# Nanobody substitutions against an Fe-S hydro-lyase domain

The target was the Fe-S hydro-lyase tartrate dehydratase beta-type catalytic domain-containing protein from an Actinomycetota bacterium.

Target sequence: MKKLKLAADKDIRSLTAGEWIELDGELIVMRDAAHKRLFSSSDPASELPISLKEKIIFYAGPTSGFVNGKGVIGPTTSARMDRYVEPMLKLGVKGFLGKGPRGKQLNRLMADNKAVYFVTAGGAAALLSKYVKEVKVLAYEDLGPEAVLSVCVEGFPAMVATDSQGRSIFEISSS

Starting nanobody, numbered sequentially along the chain: QVQLQESGGGLVQAGGSLRLSCAASGNITFTEFAGWYRQAPGKEREFVAAILGFGSTEYADSVKGRFTISRDNAKNTVYLQMNSLKPEDTAVYYCASEALKYWGQGTQVTVSS

Co-folded model of the target and the binder:
Amino acid sequence: MKKLKLAADKDIRSLTAGEWIELDGELIVMRDAAHKRLFSSSDPASELPISLKEKIIFYAGPTSGFVNGKGVIGPTTSARMDRYVEPMLKLGVKGFLGKGPRGKQLNRLMADNKAVYFVTAGGAAALLSKYVKEVKVLAYEDLGPEAVLSVCVEGFPAMVATDSQGRSIFEISSS
Amino acid sequence: QVQLQESGGGLVQAGGSLRLSCAASGNITFTEFAGWYRQAPGKEREFVAAILGFGSTEYADSVKGRFTISRDNAKNTVYLQMNSLKPEDTAVYYCASEALKYWGQGTQVTVSS
Repeated sequence: MKKLKLAADKDIRSLTAGEWIELDGELIVMRDAAHKRLFSSSDPASELPISLKEKIIFYAGPTSGFVNGKGVIGPTTSARMDRYVEPMLKLGVKGFLGKGPRGKQLNRLMADNKAVYFVTAGGAAALLSKYVKEVKVLAYEDLGPEAVLSVCVEGFPAMVATDSQGRSIFEISSS
Repeated sequence: QVQLQESGGGLVQAGGSLRLSCAASGNITFTEFAGWYRQAPGKEREFVAAILGFGSTEYADSVKGRFTISRDNAKNTVYLQMNSLKPEDTAVYYCASEALKYWGQGTQVTVSS
């Protein structure tokens, strides 16, 4: 299984839709409320204490009933954040990790911006927790479960759902 | 030589069920990825369902709750259980494996009203 070291490997453009990979490094966890607040600010580029340039956004949050730094983090339905994909790309985000199919424009946005959409093993948050090594709150602590987090992962399994050429496991052109 | 072979298609009444199978031969495996896709006349091929290396599944919204993908690694076979079939499910169904590198020949599913 190919391994992608997020801090060292700069070129995710060689990845192909349908490839199974392991992610090592930092993921920025954001879901619905965090996206809404970020893009309601007057200057999203300076809103967070870190730059989102070259980061991967993980559409996720703590699972129900186990918050307080000891819970597990699982992916959420990523299509709900479709309207924020283009603004995130303008901030320099290079990839997105989540679950499920996205809207029709996602494939074009990945191609135009040379970015990648990955999917996880779905709702198996407890299974995925073994790959999460460190969790830090970055921003929006008052949002509780929807706070912005930095998550360090090792060997985190993901599949390339849409590659940087716009090829997708969810949408296949007819020939 | 056919490397992926679908079976189980046919004619069925609306509300009925079918189970599609796809067997892989040679060195092709479904262990990391298996997917079902379909193409209706005059339309583009569309995603139906996928099963990933850790057994998680993804479905198109149009089939969610009605279709179930499963895999038997010992038989090197992937299945699509299709329940509550509708006329709009009429299509040629294709299986795919290994980063969409290998595709089957397709099996026709026709759902009559």

All structures and rankings here were computed, and none was tested by experiment.

## Tyr59Met and Ala99Ser

With Tyr59Met in CDR2 and Ala99Ser in CDR3, the design ranked about the same as the starting nanobody, which was kept. Tyr59 had only grazed the target's Pro101, while Ala99 had rested against its Gly18. The variant could not be placed reliably on the target, so its new contacts were unknown.

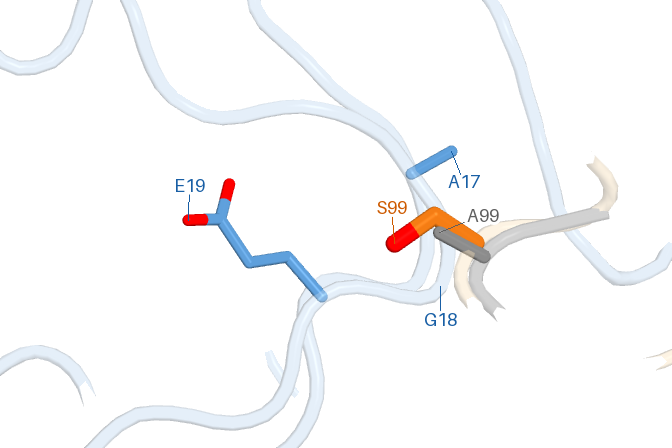
Ala99Ser near the target's Ala17, Gly18 and Glu19, with the old side chain gray, the new one orange and target residues blue. The close-ups each come from a single predicted structure, whose polar contacts are dashed; the discussion ignores those that don't recur across predictions.

## Gly53Asp and Leu100Phe

Combining Gly53Asp in CDR2 with Leu100Phe in CDR3 ranked worse than the start. Gly53 had brushed the target's Trp20, and Leu100 had lain against its Ile169. No dependable binding geometry emerged. A charge beside the tryptophan or a rigid ring in place of leucine could each have fitted poorly.

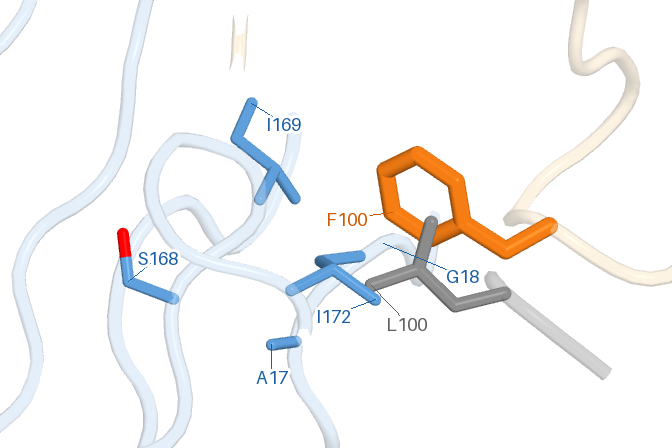
Leu100Phe near the target's Gly18, Ile169 and Ile172.

## Phe33Val and Phe54Leu

The design carrying Phe33Val in CDR1 and Phe54Leu in CDR2 ranked below the start. Phe33 had covered the target's Met159, and Phe54 had reached its Ala121, Leu127, Tyr131 and Pro157. Both replacements stayed hydrophobic but were smaller. Lost nonpolar contact at either site was a possible cause, though the variant's placement was too uncertain to tell.

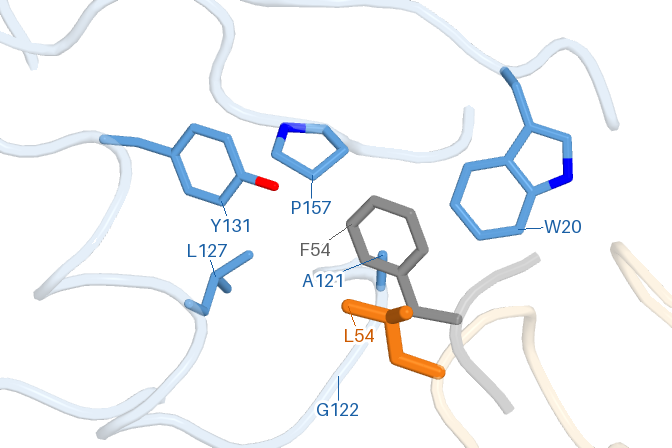
Phe54Leu among the target's Trp20, Ala121, Leu127, Tyr131 and Pro157.

## Glu32Asn and Ala99Ser

Glu32Asn in CDR1, together with Ala99Ser, left the ranking essentially unchanged, and the start remained the best design so far. Asn32 leaned on the target's Trp20 as Glu32 had. Where Ala99 had simply touched the target's Gly18, Ser99 formed a backbone-to-backbone hydrogen bond with it. That bond did not use the serine hydroxyl, and it came with no evident net gain.

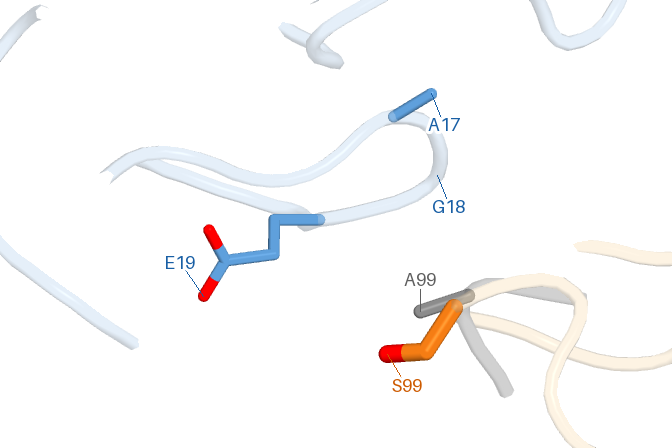
Ala99Ser beside the target's Ala17, Gly18 and Glu19.

## Leu52Glu and Ser56Trp

Two CDR2 substitutions, Leu52Glu and Ser56Trp, ranked worse than the start. Leu52 had contacted the target's Met159, while Ser56 had touched its Gly122 and hydrogen-bonded to the backbone of its Ala121. The new complex was poorly defined. Burying a carboxylate against methionine is generally costly, and tryptophan may have been too large to sit so near the target's backbone.

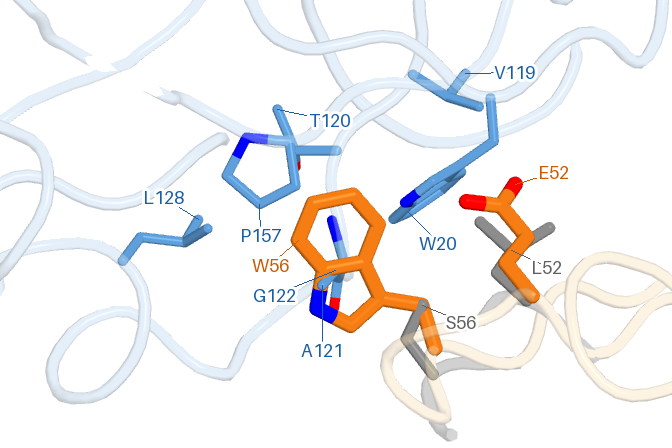
Ser56Trp and Leu52Glu laid onto the earlier design's pose, near the target's Val119, Ala121 and Gly122.

## Ser56Lys and Leu100Lys

Introducing Ser56Lys and Leu100Lys lowered the ranking relative to the start. Long, charged side chains replaced both the serine bonded to the target's Ala121 and the leucine against its Ile169. Neither site had offered an obvious acidic partner, which might explain the result, but the model settled on no clear arrangement.

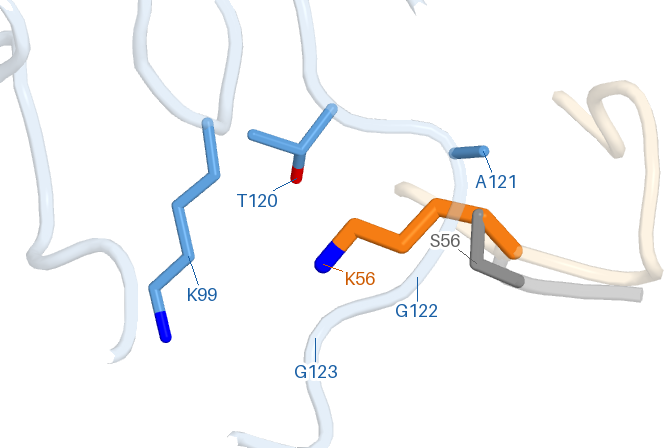
Ser56Lys near the target's Lys99, Ala121, Gly122 and Gly123.

## Phe33Ser and Leu100Arg

Phe33Ser with Leu100Arg also ranked worse, so the start was retained. The pair put polar side chains where the binder had met the target's Met159 and Ile169 with hydrocarbon. The variant's contacts could not be established, but both substitutions plausibly left that hydrophobic surface less well covered.

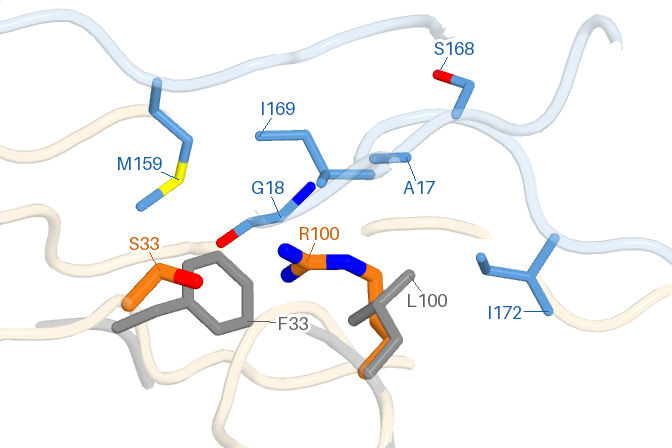
Leu100Arg and Phe33Ser laid onto the earlier design's pose, near the target's Met159, Ile169 and Ile172.

## Phe54Pro and Ser56Val

Phe54Pro and Ser56Val together ranked better than the start and became the best design so far. Pro54 gave up the phenylalanine's contacts with the target's Ala121, Leu127, Tyr131 and Pro157 and met its Trp20 instead. Val56 lost the serine's hydrogen bond but nestled against the target's Ala121 and Gly122. Elsewhere, the binder's Phe33 gained contact with the target's Ile169.

Proline restricts a loop's backbone and valine offers a compact nonpolar surface, so CDR2 may have seated more snugly. The two contributions could not be separated.

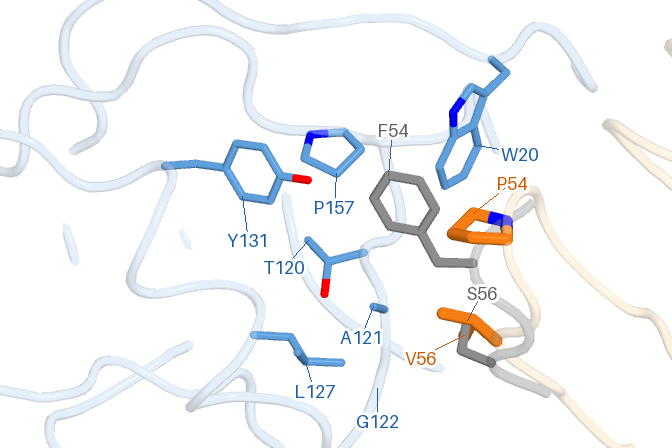
Phe54Pro and Ser56Val near the target's Trp20, Ala121, Gly122 and Leu127.

## Glu32Ile and Ala99Lys

Added to the Pro54 and Val56 design, Glu32Ile and Ala99Lys improved the ranking, and both were carried forward. Glu32 had by then only skimmed the target's Trp20 and Met159, whereas Ile32 sat against Trp20, a natural partner for an aliphatic side chain. Position 99 exchanged alanine's contact with the target's Gly18 for lysine's with its Glu19. Opposite charges may have helped, although no salt bridge was identified.

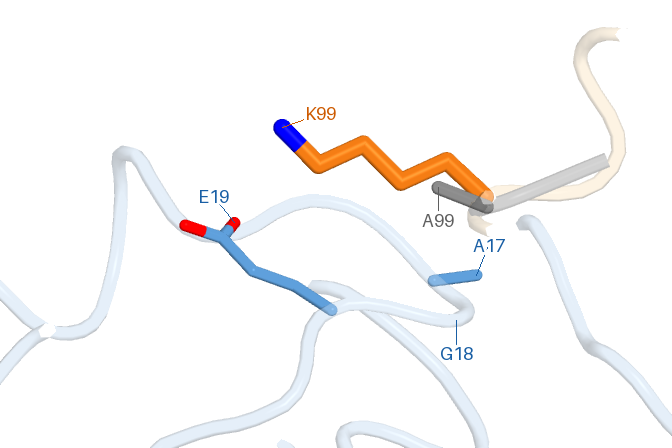
Ala99Lys beside the target's Ala17, Gly18 and Glu19.

## Lys99Tyr and Leu100Tyr

Lys99Tyr and Leu100Tyr ranked far worse than the best design so far and were dropped. Lys99 had met the target's Glu19 and Leu100 its Ile169, but the variant found no trustworthy position. Adjacent aromatic rings may have crowded CDR3, and the positive charge near the glutamate was gone.

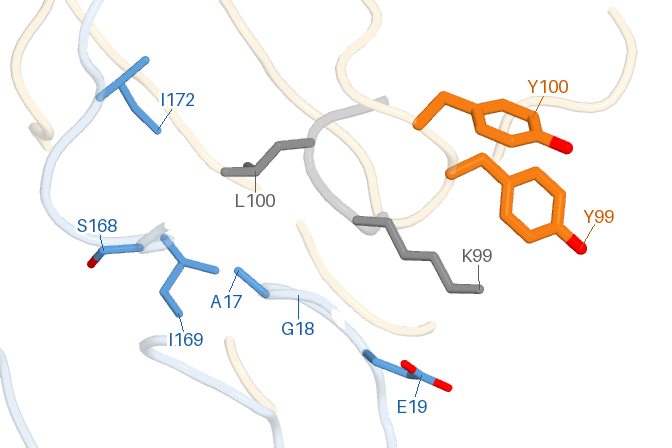
Leu100Tyr and Lys99Tyr laid onto the earlier design's pose, near the target's Glu19 and Ile169.

## Phe33Trp and Lys99Arg

The ranking fell sharply with Phe33Trp and Lys99Arg, and neither was kept. Phe33 had spanned the target's Met159 and Ile169, with Lys99 at its Glu19. Although aromatic character and positive charge were both preserved, the complex became uncertain. Shape therefore seemed to matter at one or both sites, perhaps because the larger indole lacked room.

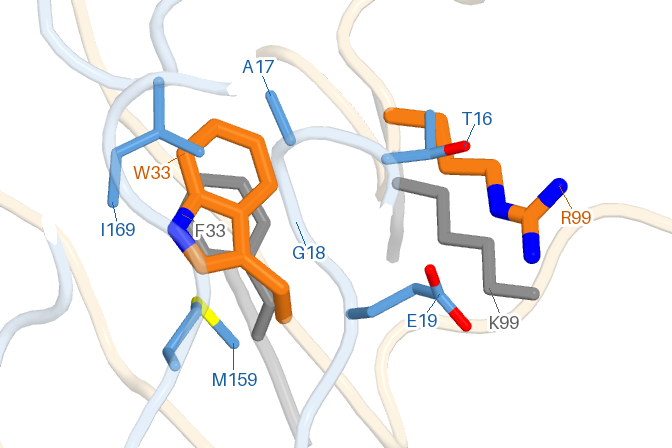
Lys99Arg and Phe33Trp near the target's Glu19, Met159 and Ile169.

## Gly53Glu and Lys99Thr

Gly53Glu paired with Lys99Thr ranked far below the best design so far. Gly53 had made only glancing contact with the target's Trp20 and Met159, and threonine lacked the reach and charge that lysine had brought to its Glu19. No reliable new contacts were available. As with Gly53Asp, an acid may have been unwelcome beside that nonpolar surface, but neither acid was tried alone.

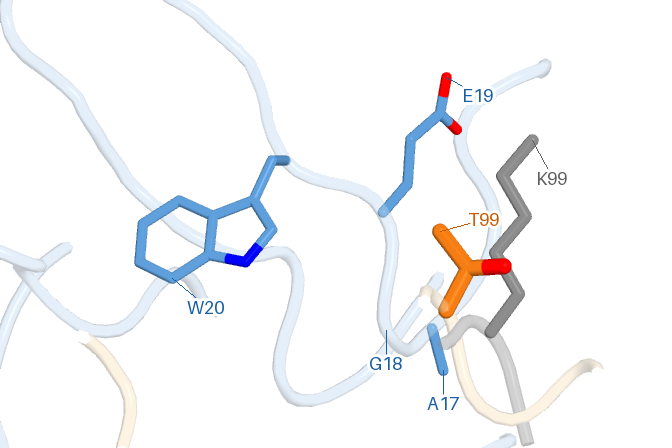
Lys99Thr near the target's Gly18, Glu19 and Trp20.

## Ile32Asn and Pro54Phe

Ile32Asn and the reversion Pro54Phe ranked worse, leaving Ile32 and Pro54 in place. Unlike isoleucine, which had rested on the target's Trp20, Asn32 only brushed Trp20 and Met159. Phe54 kept proline's Trp20 contact and added the target's Ala121, Leu127 and Pro157. The binder's Lys99 gained a backbone hydrogen bond with the target's Gly18, while its Leu52 lost contact with the target's Val119.

A wider reach from position 54 was thus not enough. Looser packing at positions 32 and 52, or the loss of proline's rigidity, may have outweighed it.

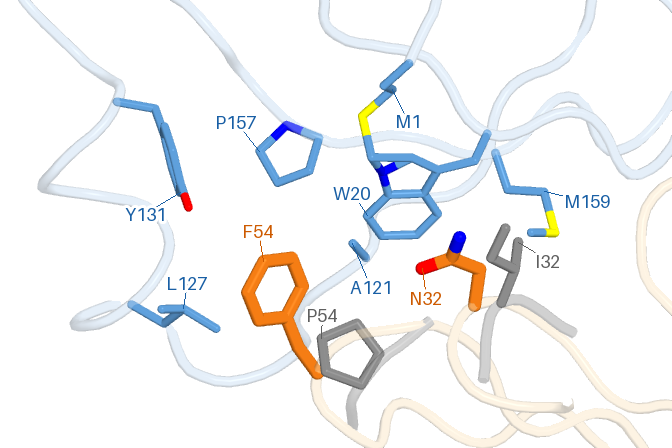
Pro54Phe and Ile32Asn near the target's Trp20, Leu127, Pro157 and Met159.

## Leu52Glu and Lys99Leu

A design with Leu52Glu and Lys99Leu ranked much worse than the best design so far and was set aside. Leu52 had lain against the target's Val119 and Met159, and Lys99 against its Glu19. The pair put a charge at a hydrophobic site and removed one beside an acid. Either mismatch could explain the decline, though the variant's geometry was unresolved.

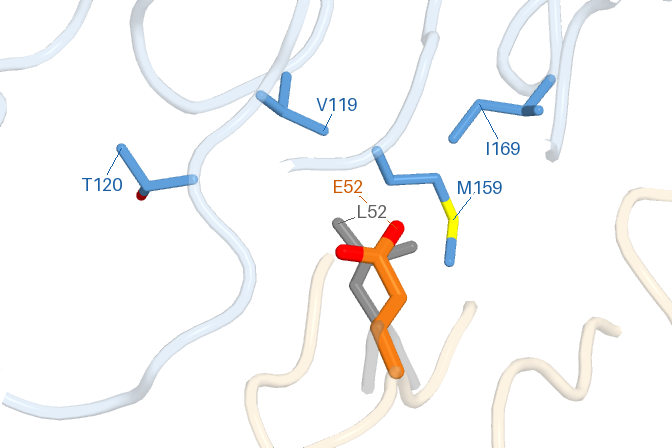
Leu52Glu laid onto the earlier design's pose, near the target's Val119, Met159 and Ile169.

## Thr31Gly and Tyr59Trp

Thr31Gly in CDR1 and Tyr59Trp in CDR2 ranked far better, giving a new best design so far. Position 31 had no stable target contact before or after, and Trp59 lacked even the tyrosine's slight contact with the target's Pro101.

Other binder residues gained partners on the target: Phe33 reached Gly18, Glu58 met Pro101 and Lys99 touched Thr16. Meanwhile, Pro54 left the target's Trp20, and Glu58 lost its hydrogen bond to the backbone of the target's Gly100. These contacts did not readily explain so large a gain, which may have come indirectly from altered loop shapes.

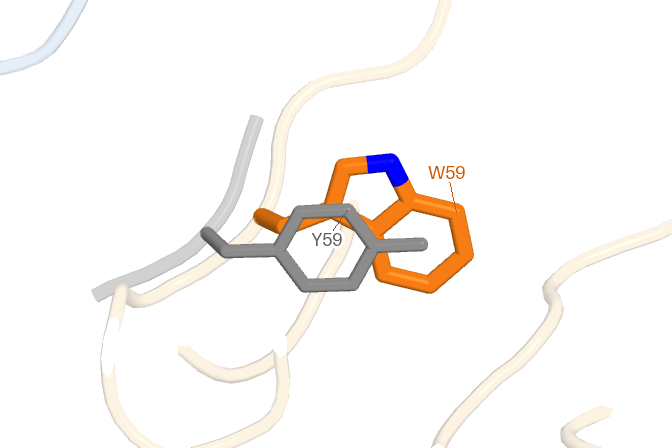
Tyr59Trp, with no target residue close enough to be drawn.

## Phe33Leu and Leu52Lys

Phe33Leu and Leu52Lys ranked far worse than the Gly31 and Trp59 design and were discarded. Phe33 had bridged the target's Gly18, Met159 and Ile169, while Leu52 also touched Met159. The variant could not be positioned with confidence. Shrinking one side chain and charging the other probably disturbed their shared hydrophobic patch.

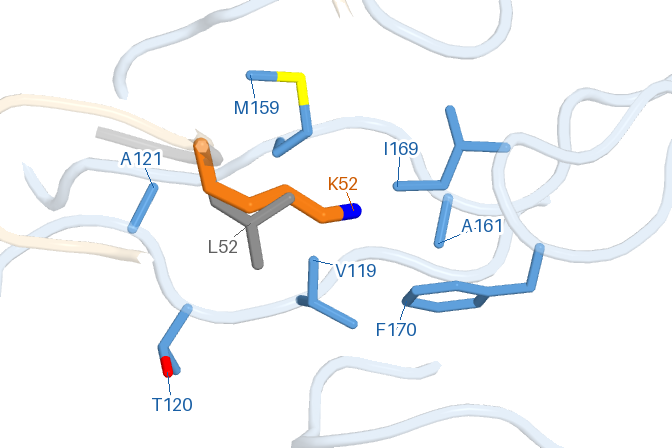
Leu52Lys laid onto the earlier design's pose, near the target's Val119, Met159 and Phe170.

## The final design and what the predictions favor

The best design overall carried Thr31Gly, Glu32Ile, Phe54Pro, Ser56Val, Tyr59Trp and Ala99Lys. It ranked far better than the start, and its predicted interface was moderately confident.

Final sequence: QVQLQESGGGLVQAGGSLRLSCAASGNITFGIFAGWYRQAPGKEREFVAAILGPGVTEWADSVKGRFTISRDNAKNTVYLQMNSLKPEDTAVYYCASEKLKYWGQGTQVTVSS

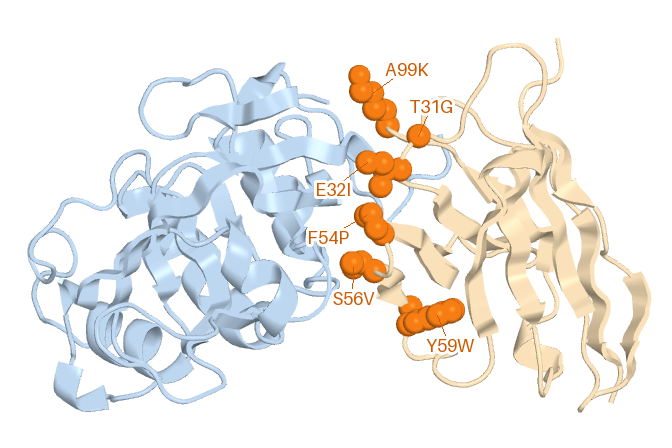
The final complex, with the target pale blue, the binder pale orange and side chains that differ from the start as orange spheres.

The predictions favored a largely hydrophobic interface, with the binder's Phe33, Leu52 and Leu100 covering the target's Met159 and Ile169. Framework residues, which were never varied, extended it. Tyr37 hydrogen-bonded to the backbone of the target's Ile169 and joined Arg45 and Trp103 against its Ile172, while Phe47 and CDR2's Glu58 met its Phe170.

Around this core, the favored design placed aliphatic Ile32 on the target's Trp20 and compact Val56 along its Ala121, Gly122 and Gly123. Lys99 lay against the target's Thr16 and Glu19, with a backbone hydrogen bond to its Gly18. Gly31, Pro54 and Trp59 were worth retaining despite making little direct contact in the final model.

Every substitution was tested in a pair, so the cautions are provisional. The predictions favored keeping phenylalanine at binder position 33, leucine at 52 and 100, and lysine at 99, even over arginine. They argued against acids at 53, long or bulky side chains at 56, aromatic rings at 100 and charges facing the target's Met159 and Ile169.